The antibody fragment in this study covers a patch near the C-terminus of ribonuclease HII from Pelagibacter ubique. The patch takes in a lysine-rich helix, the loop that follows it and the tail of the chain, and offers a mix of hydrophobic side chains, charges and exposed backbone. All structures here are models, and every statement about binding is a prediction computed from the modelled interface, with nothing measured.

Target sequence: MKILAGVDEVGRGSLIGPVYAAAVILNNSIDKKLLKDSKTLTKDKREELEKYIKKNSIWAIGQASTKEIEKINILHASLLAMKRAILKLKIKPSLVLIDGNKLPDLKNYKLEYVIKGDQKIPSISAASIIAKVSRDKFITKLSKEFNNYGWDTNSGYGTKEHLKAIKQFGITKYHRKTFSPISDLL

Starting design: VH: EVQLVQSGAEVKKPGESLKISCKGSGYDFTSHPLGWVRQMPGEGLEWLGIIWPASSQIKYSPSFQGQVTISVDKSINTAYLHWSSLKASDTAMYFCARQILFLSYDDKEDEEEHPWGQGTLVTVSS VL: EIQMTQSPSTLSASVGDRVTITCRASQSIIKGLAWYQQKPGKAPKLLIYKTSTLQSGVPSRFSASGSGTEFTLTISGLQPDDFATYYCQQYYKLPLAFGQGTKVEIK

Folding the sequences together gives this model.
């Protein structure tokens, strides 16, 4: 029996916080059409879809912290988050399909990358949704501590609102110190 | 109207401590960074550092790190420049200013007033 | 640290002249450059920010241009009020830095 896991990451381009990844093994009964249409969903509908995926899959989340991003850069931090997600799965997959063009260093697993895999592979699309909803919830929690930066709407990305707030209020402990323009204020 | 008003001129001896002030009015003091600038007699402008009052985060020029302390008291909308032990070489005019900053892809600052304080002359002589 | 080099250090000119002051950065500051005017005993006054944007209330005879590493301030039709010292400042990357200044003197 072939056990397929899909993996994707989110938050690589954000100016704050950890990068997240998810690994997902879909049940055969899941409606794969819902996963293909996910890119145009509202926040509320994406959260409903995330719940549906979690009920109909074996899934895990991995992350790499802001400090890890600073130490090993964003590319390697993304791969580390993916590795952590794969290792947390309760069932060992026979094949892991990973969005992108790079593979984490992970022994005793069969890994293949799929360019634009979130558009092509249902389990990768499901991983994308779980990772995004999970990261957005974490970032919204951070926005309660630092409420002047608009993180609850911009997810920490470098919008005009976020950049203006950085000028007005300075950088925070959650800002990725090696990212431009954060590094220009250090 | 946005204003920065500095404390009066100071005449001090080497080794004495000093704290000069810059009081902001007419704006939300915690929503804008404040910078300090030194001008030695007959010399140009030197950037000393910046403080974000909301977080009390401070960045100093490397040339001045450890030589002066920047601080704020948010309850009275006032920034300070503090020497624990003055030197004759600290003789200068000191300005505070609402600090201008540019970030990559920054487009518009429609309301940006960047006033300077009137200056505080500090004279340190034996 | 980004070094700012102004030229000339001193400029002699007459009322009505067109004067140009140059500022060079040791590395790209994109458009993060401001120009200030200072008269003796007074605080600097912001004239121009973001390379070419005039501050409110600044006369239209002041203009500026540039990008990256090379910037100019131009005064077209110099007036008696314009005899002062002019500074550029990069405000793109900490630590911030001023040019050494250009004194515009009456000839």
């Amino acid at each position: 029996m072939k056990i397929l896991a899909g993996v994707d990451e989110v938050g690589r381009g954000s100016l704050i916080g950890p990068v997240y990844a998810a690994a997902v093994i879909l049940n055969n009964s899941i409606d794969k059409k819902l996963l293909k249409d996910s890119k145009t969903l509202t926040k509320d509908k994406r959260e409903e879809l995330e719940k549906y995926i979690k009920k109909n899959s074996i899934w895990a989340i991995g992350q790499a912290s802001t400090k890890e991003i600073e130490k090993i850069n964003i590319l390697h931090a993304s791969l580390l988050a993916m590795k952590r997600a794969i290792l947390k799965l309760k069932i060992k997959p026979s094949l892991v399909l990973i969005d992108g063009n790079k593979l984490p260093d992970l022994k005793n697993y069969k890994l293949e990358y799929v360019i634009k895999g979130d558009q092509k592979i249902p389990s990768i699309s499901a991983a994308s949704i779980i990772a995004k909803v999970s990261r957005d919830k974490f970032i919204t929690k951070l926005s309660k501590e630092f409420n002047n930066y608009g993180w609850d709407t911009n997810s920490g990305y470098g919008t005009k609102e976020h950049l203006k707030a950085i000028k007005q209020f300075g950088i925070t402990k959650y800002h990725r110190k090696t990212f431009s323009p954060i590094s220009d204020l250090l | 109207e946005v204003q920065l008003v500095q404390s009066g001129a100071e005449v001090k001896k080497p080794g004495e401590s000093l704290k000069i002030s810059c009081k902001g009015s007419g704006y939300d003091f915690t929503s804008h960074p404040l910078g300090w600038v030194r001008q030695m007699p007959g010399e140009g402008l030197e950037w000393l550092g910046i403080i974000w009052p909301a977080s009390s985060q401070i960045k100093y020029s490397p040339s001045f790190q450890g030589q002066v302390t920047i601080s704020v008291d948010k309850s009275i909308n006032t920034a300070y420049l503090h020497w624990s032990s003055l030197k004759a070489s600290d003789t200068a005019m000191y300005f505070c200013a609402r600090q201008i900053l540019f970030l990559s892809y920054d487009d518009k600052e429609d309301e940006e007033e960047h006033p300077w304080g009137q200056g505080t002359l500090v004279t340190v002589s034996s | 640290e980004i070094q700012m080099t102004q030229s000339p250090s001193t400029l002699s000119a007459s009322v009505g002249d067109r004067v140009t002051i140059t500022c060079r950065a040791s590395q790209s500051i994109i458009k993060g450059l401001a120009w200030y005017q200072q008269k003796p005993g007074k605080a600097p006054k912001l004239l121009i920010y973001k390379t070419s944007t005039l501050q409110s209330g600044v006369p239209s005879r002041f203009s500026a241009s540039g990008s990256g590493t090379e910037f100019t301030l131009t005064i077209s039709g110099l007036q008696p009020d314009d005899f002062a010292t002019y500074y550029c400042q990069q405000y793109y990357k900490l630590p911030l830095a001023f040019g050494q200044g250009t004194k515009v003197e009456i000839k």

Numbering is sequential along each chain and follows no antibody scheme. Antibody residues are marked VH or VL, and unmarked residues belong to the target. Each step alters the working design, the best so far, and is compared with it.

## Step 1: VH P33Y + S104R

VH P33, in CDR-H1, rests against Q168, while VH S104, in CDR-H3, grazes L163, S180 and D184. Together the changes are predicted to diminish binding severely, and both are dropped. The variant has no reliable bound pose. Both new side chains are much larger, so crowding is plausible, but either could be responsible.

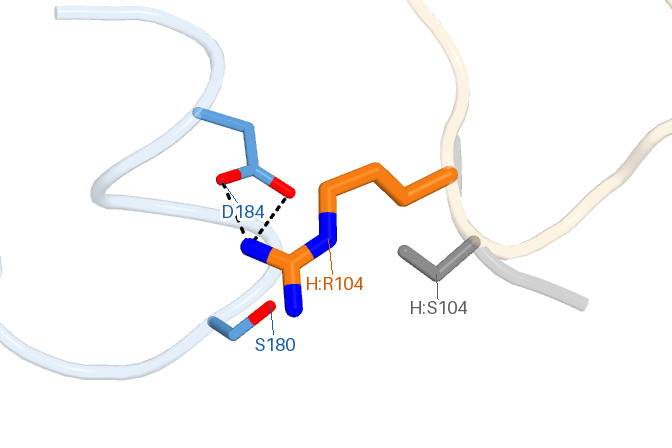
VH S104R is shown with target S180 and D184; in the close-ups, the old side chain is gray, the new one orange and the target's residues blue. The close-ups each come from a single predicted structure, whose polar contacts are dashed; only those that persist from model to model count as bonds in the text.

## Step 2: VL Y92K

VL Y92, in CDR-L3, only brushes D184. With lysine in its place, the antibody is predicted to bind more tightly, and this becomes the working design. VL K92 forms a salt bridge with D184, and VH W52 picks up contact with L185. The likely reason for the gain is that a flexible, positive side chain can pair with a carboxylate that the tyrosine left almost unused.

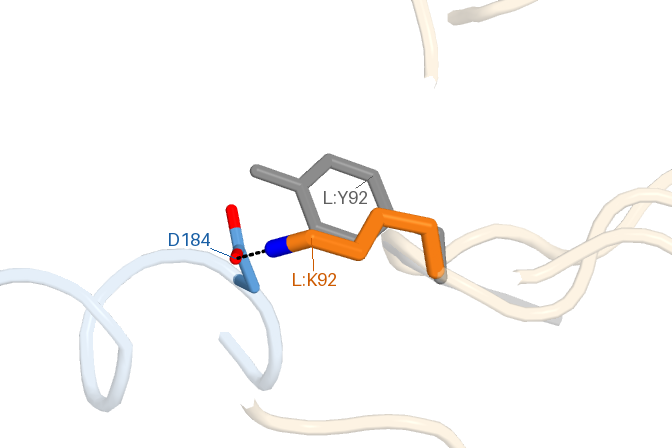
VL Y92K is shown with target D184.

## Step 3: VH S104P

In the working design, VH S104 makes only glancing contact with L163. Proline is predicted to be harmless but no improvement, so serine stays. The ring settles against P181, VH Y105 meets K160 and L163, and VH K59 reaches L186. Meanwhile VH W52 and VH L103 lose L185, so the new packing may simply offset the old.

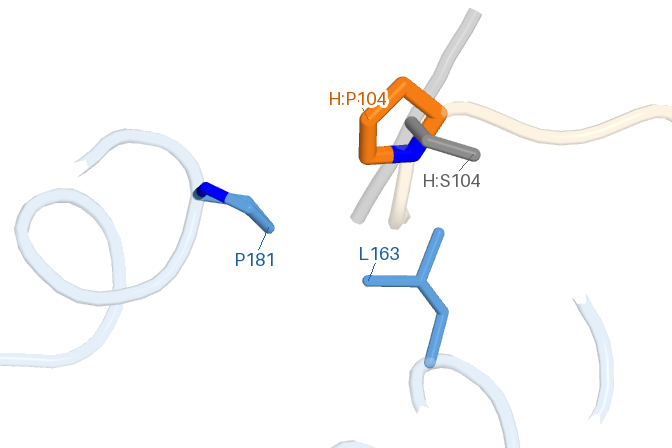
VH S104P is shown with target L163 and P181.

## Step 4: VL I30S

VL I30, in CDR-L1, has no lasting contact with the target. The change is expected to leave affinity about where it is and is not kept. Serine makes no steady contact either, which suggests that size and polarity matter little this far from the interface.

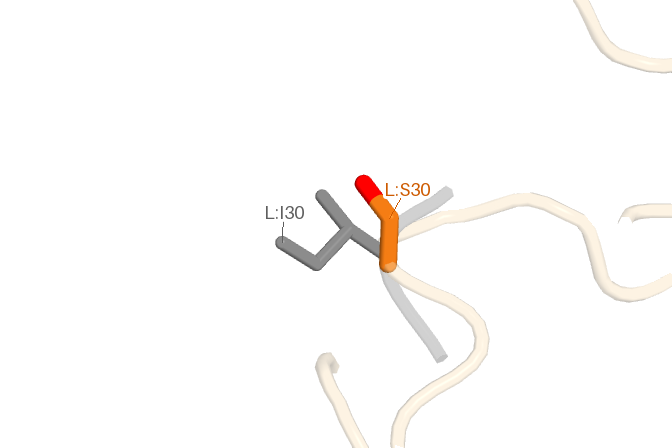
VL I30S is shown with no target residue near enough to draw.

## Step 5: VH L103V

VH L103, in CDR-H3, lies among L163, I166, P181, L185 and the side chain of K167. The valine variant is predicted to bind about as well, and leucine is retained. Valine keeps L163, K167 and P181 but no longer reaches I166 or L185. Elsewhere VH K59 gains L186 and VH W52 loses L185. A shorter hydrophobic side chain apparently covers enough of this largely nonpolar patch.

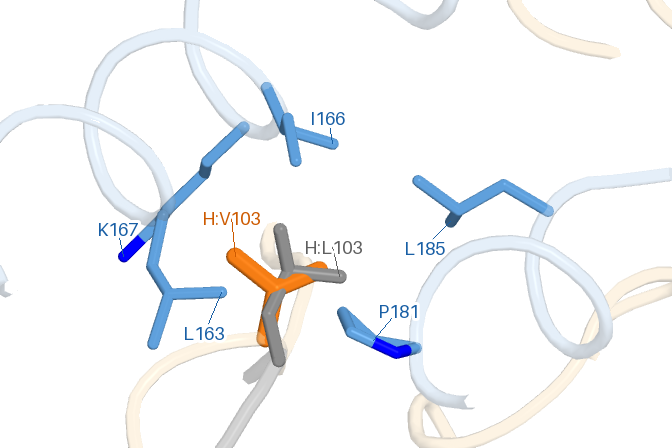
VH L103V is shown with target L163, I166, K167, P181 and L185.

## Step 6: VH S55N

VH S55, in CDR-H2, sits at the fringe of F169. Asparagine is predicted to make little difference, and the working design stands. The longer side chain skims both F169 and I171, probably too lightly to count.

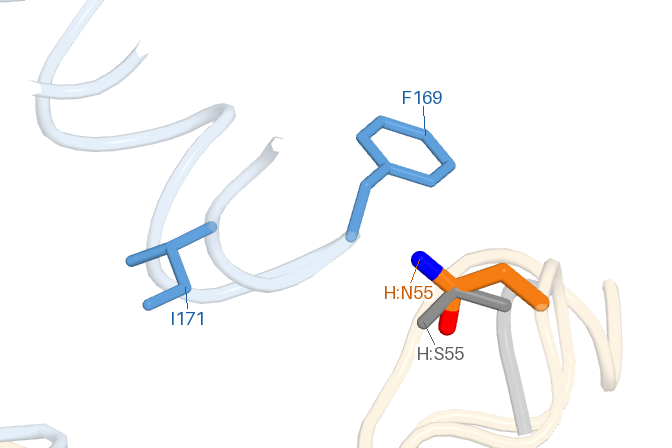
VH S55N is shown with target F169 and I171.

## Step 7: VH Q57R + L103A

VH Q57, in CDR-H2, hydrogen-bonds to the backbone of I171, and VH L103 occupies the hydrophobic patch around I166. The double variant is expected to be a weaker binder and is set aside.

Arginine leans on I171 and bonds to the backbone of L185 instead, while alanine retains only K167. As in step 5, VH K59 gains L186 and VH W52 loses L185. A methyl group may be too small for the patch, but the lost bond to I171 could also explain the decline.

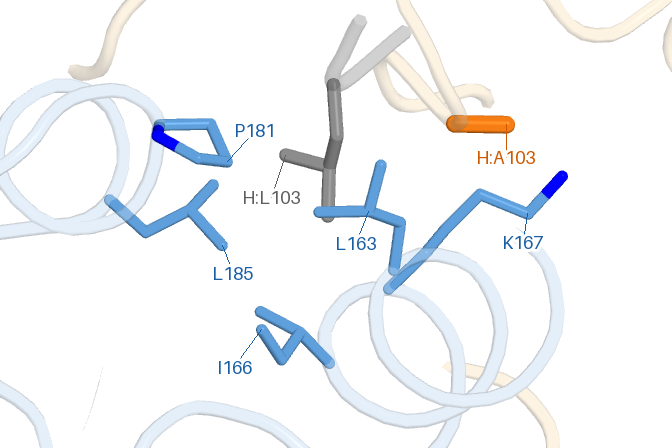
VH L103A is shown with target L163, I166, K167, P181 and L185.

## Step 8: VL L94D

VL L94, in CDR-L3, lies against L185 and forms a backbone-to-backbone hydrogen bond with D184. Aspartate is predicted to be very harmful and is discarded.

Both interactions vanish, leaving VL D94 against L186 in a shifted pose. VH W47 and VH I50 also meet L186, and the VH T30 backbone bonds to Q168, but VH S31 loses F169, VH P33 loses Q168 and VH W52 loses L185. A carboxylate is probably a poor partner for the nonpolar L185, and nearby D184 may repel it.

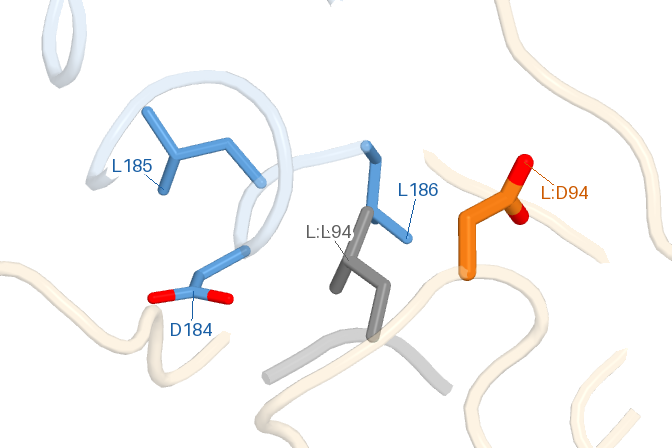
VL L94D is shown with target D184, L185 and L186.

## Step 9: VL L94R

The same leucine, with its hold on L185 and the D184 backbone, now becomes arginine. This variant is expected to be a far weaker binder, so leucine remains.

Arginine lies along L185 and L186 and hydrogen-bonds to their backbones, but the bond to D184 is gone. VH S31, VH P33 and VH W52 lose the same contacts as in step 8, and new bonds from VH T30 to Q168 and VH S55 to F169 do not compensate. Since both charges fare badly, repulsion alone cannot be the explanation. Leucine's fit against L185 probably helps align the two backbones.

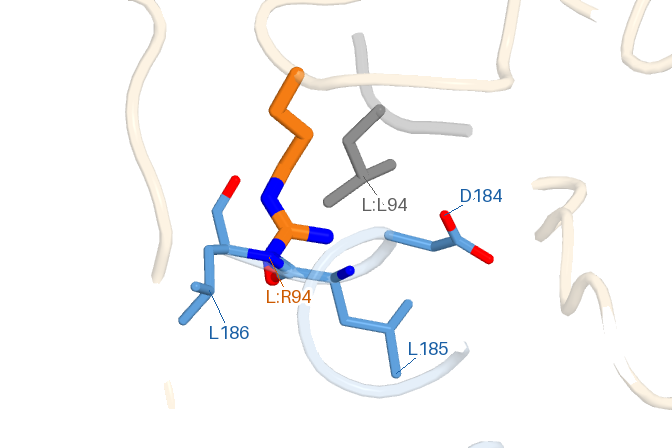
VL L94R is shown with target D184, L185 and L186.

## Step 10: VH S55D + L103R

VH S55 lightly touches F169, and VH L103 is surrounded by hydrophobic side chains and K167. The pair is expected to reduce affinity sharply and is not adopted. No dependable pose emerges. Arginine would bring positive charge into a nonpolar patch next to a lysine, a plausible cause, though the aspartate's share is unknown.

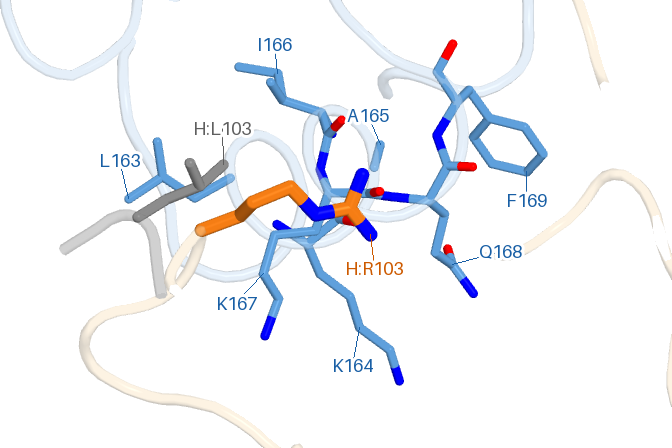
VH L103R, laid onto the earlier design's pose, is shown with the target stretch from L163 to F169.

## Step 11: VH S31V + S104Y

VH S31, in CDR-H1, rests on F169, and VH S104 grazes L163. The predicted effect on binding is negligible, and neither change is kept. Valine still rests on F169, and tyrosine, for all its size, still only grazes L163. VH S55 gains a hydrogen bond to the F169 backbone as VH P33 loses Q168. The added bulk seems to find little new surface to cover.

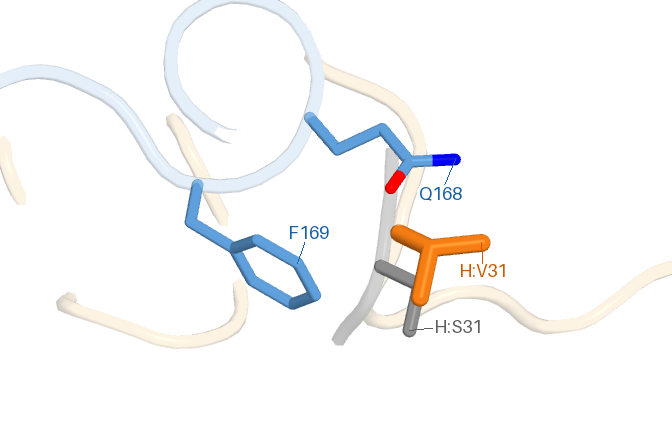
VH S31V is shown with target Q168 and F169.

## Step 12: VH S31K + S55N

Both serines border F169, VH S31 in firm contact and VH S55 only lightly. The combination is predicted to boost binding and becomes the working design, alongside VL K92.

VH K31 lies against F169, and VH N55 now hydrogen-bonds to that residue's backbone. VH K59 gains L186, while VH P33 loses Q168 and VH W52 loses L185. Lysine's long hydrocarbon stem may suit the aromatic ring, and an amide suits exposed backbone. Yet asparagine alone made no difference in step 6, and lysine is untested alone, so the credit belongs to the pair.

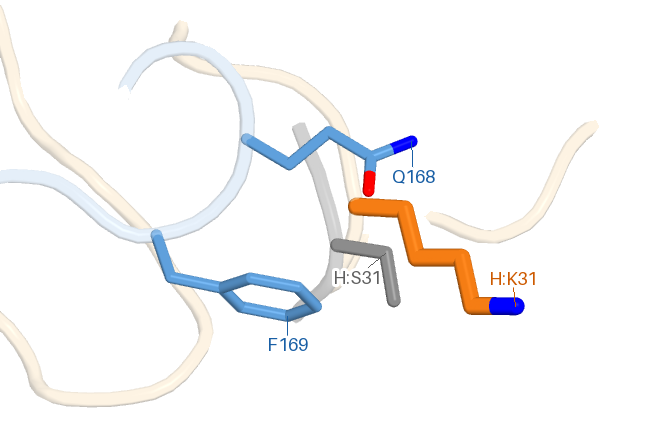
VH S31K is shown with target Q168 and F169.

## Step 13: VH D107E

VH D107, in CDR-H3, forms a salt bridge with K167 in the working design. Lengthening it to glutamate is predicted to be neutral, and aspartate stays. Glutamate finds no steady partner, so the bridge disappears at little apparent cost. It may be exposed enough that water competes well for both charges.

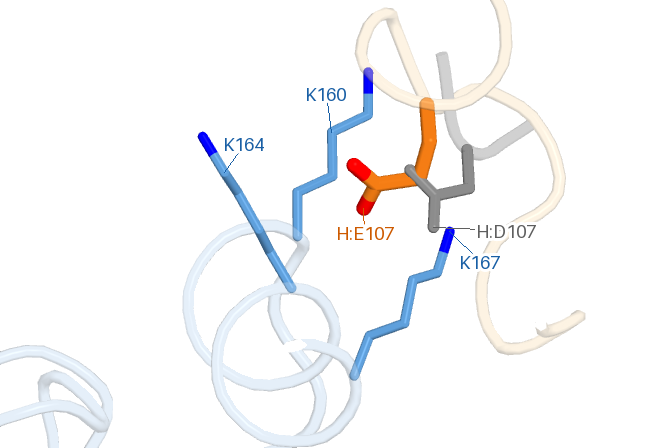
VH D107E is shown with target K160, K164 and K167.

## Step 14: VH D107E + K108E

VH D107 pairs with K167, whereas its neighbour VH K108 has no stable target contact. The variant is expected to bind much as before and is not carried forward. VH E107 again lacks a partner, VH E108 just brushes K160, and VH L103 gains contact with L163. Extra negative charge near the target's lysines seems to offer little when it forms no steady pair.

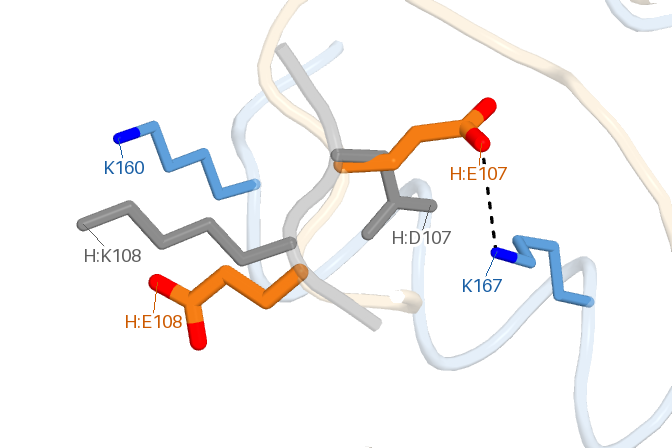
VH D107E + K108E is shown with target K160 and K167.

## Step 15: VH D107E + H114Y

The aspartate that bridges to K167 is now changed along with VH H114, a residue late in CDR-H3 with no steady target contact. Predicted affinity is essentially unchanged, as is the working design. Neither new side chain engages the target steadily, although VH D110 forms a salt bridge with K164. This acidic loop may have several nearly equivalent ways to meet the lysines.

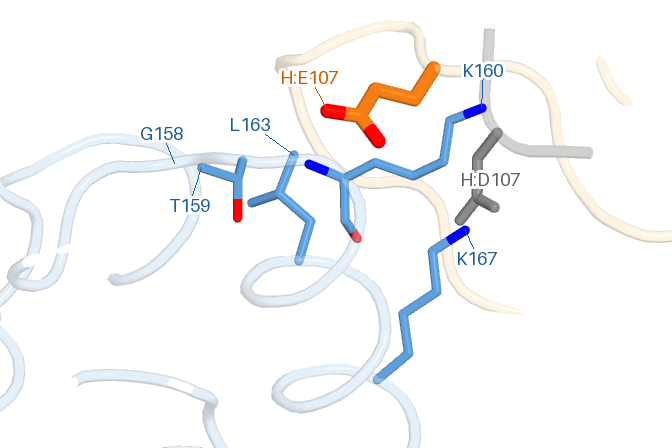
VH D107E is shown with target G158, T159, K160, L163 and K167.

## Step 16: VH W52F

VH W52, in CDR-H2, covers F169 and G170 and hydrogen-bonds to the backbone of K167. With phenylalanine, the antibody is predicted to bind more weakly, so tryptophan is kept. The smaller ring preserves the packing but loses the hydrogen bond. Phenylalanine has no counterpart to the indole NH, which most likely accounts for the decline.

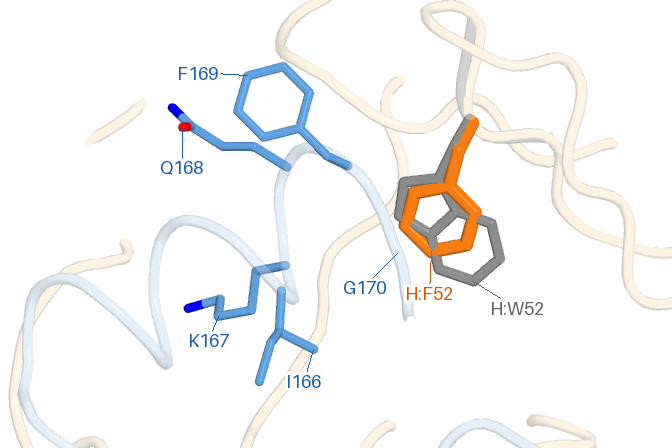
VH W52F is shown with target I166, K167, Q168, F169 and G170.

## The resulting design

The best design overall is that of step 12, carrying VL Y92K and VH S31K + S55N. It is expected to be a stronger binder than the starting antibody, and its interface is modelled with confidence.

Final design: VH: EVQLVQSGAEVKKPGESLKISCKGSGYDFTKHPLGWVRQMPGEGLEWLGIIWPANSQIKYSPSFQGQVTISVDKSINTAYLHWSSLKASDTAMYFCARQILFLSYDDKEDEEEHPWGQGTLVTVSS VL: EIQMTQSPSTLSASVGDRVTITCRASQSIIKGLAWYQQKPGKAPKLLIYKTSTLQSGVPSRFSASGSGTEFTLTISGLQPDDFATYYCQQYKKLPLAFGQGTKVEIK

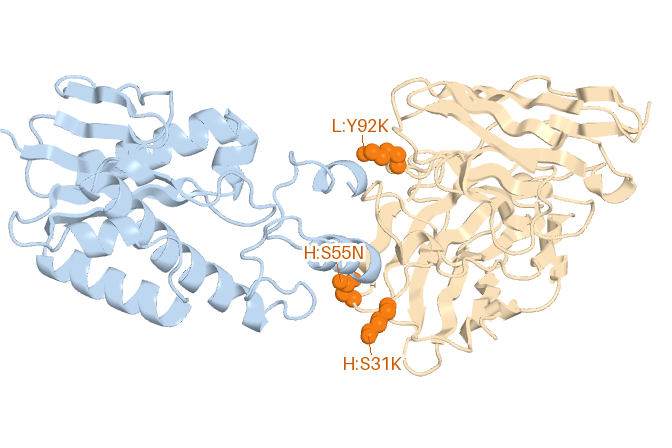
The whole final complex is shown with the target pale blue, the binder pale orange and the side chains that differ from the start as orange spheres.

## What this target wants from a binder

At the target's tail, the predictions favor leucine at VL 94, lying on L185 and bonded backbone to backbone with D184, with lysine at VL 92 pairing with the D184 carboxylate. Around F169, they favor tryptophan at VH 52, which supplies both a ring and a hydrogen-bond donor, and the combination of lysine at VH 31 with asparagine at VH 55. The patch around I166 and P181 suits a medium-sized hydrophobic residue, leucine or valine, at VH 103. VH L101 on K167 and L185, and VH Q57 on the I171 backbone, also feature in the model, though neither is tested alone.

Changes at VL 30, proline at VH 104 and the reshuffling of acidic residues in CDR-H3 offer no predicted gain. The predictions argue most clearly against either charge at VL 94 and against losing the donor at VH 52. Alanine or arginine at VH 103, and bulky residues at VH 33 and VH 104 together, also call for caution, although that evidence comes only from paired changes.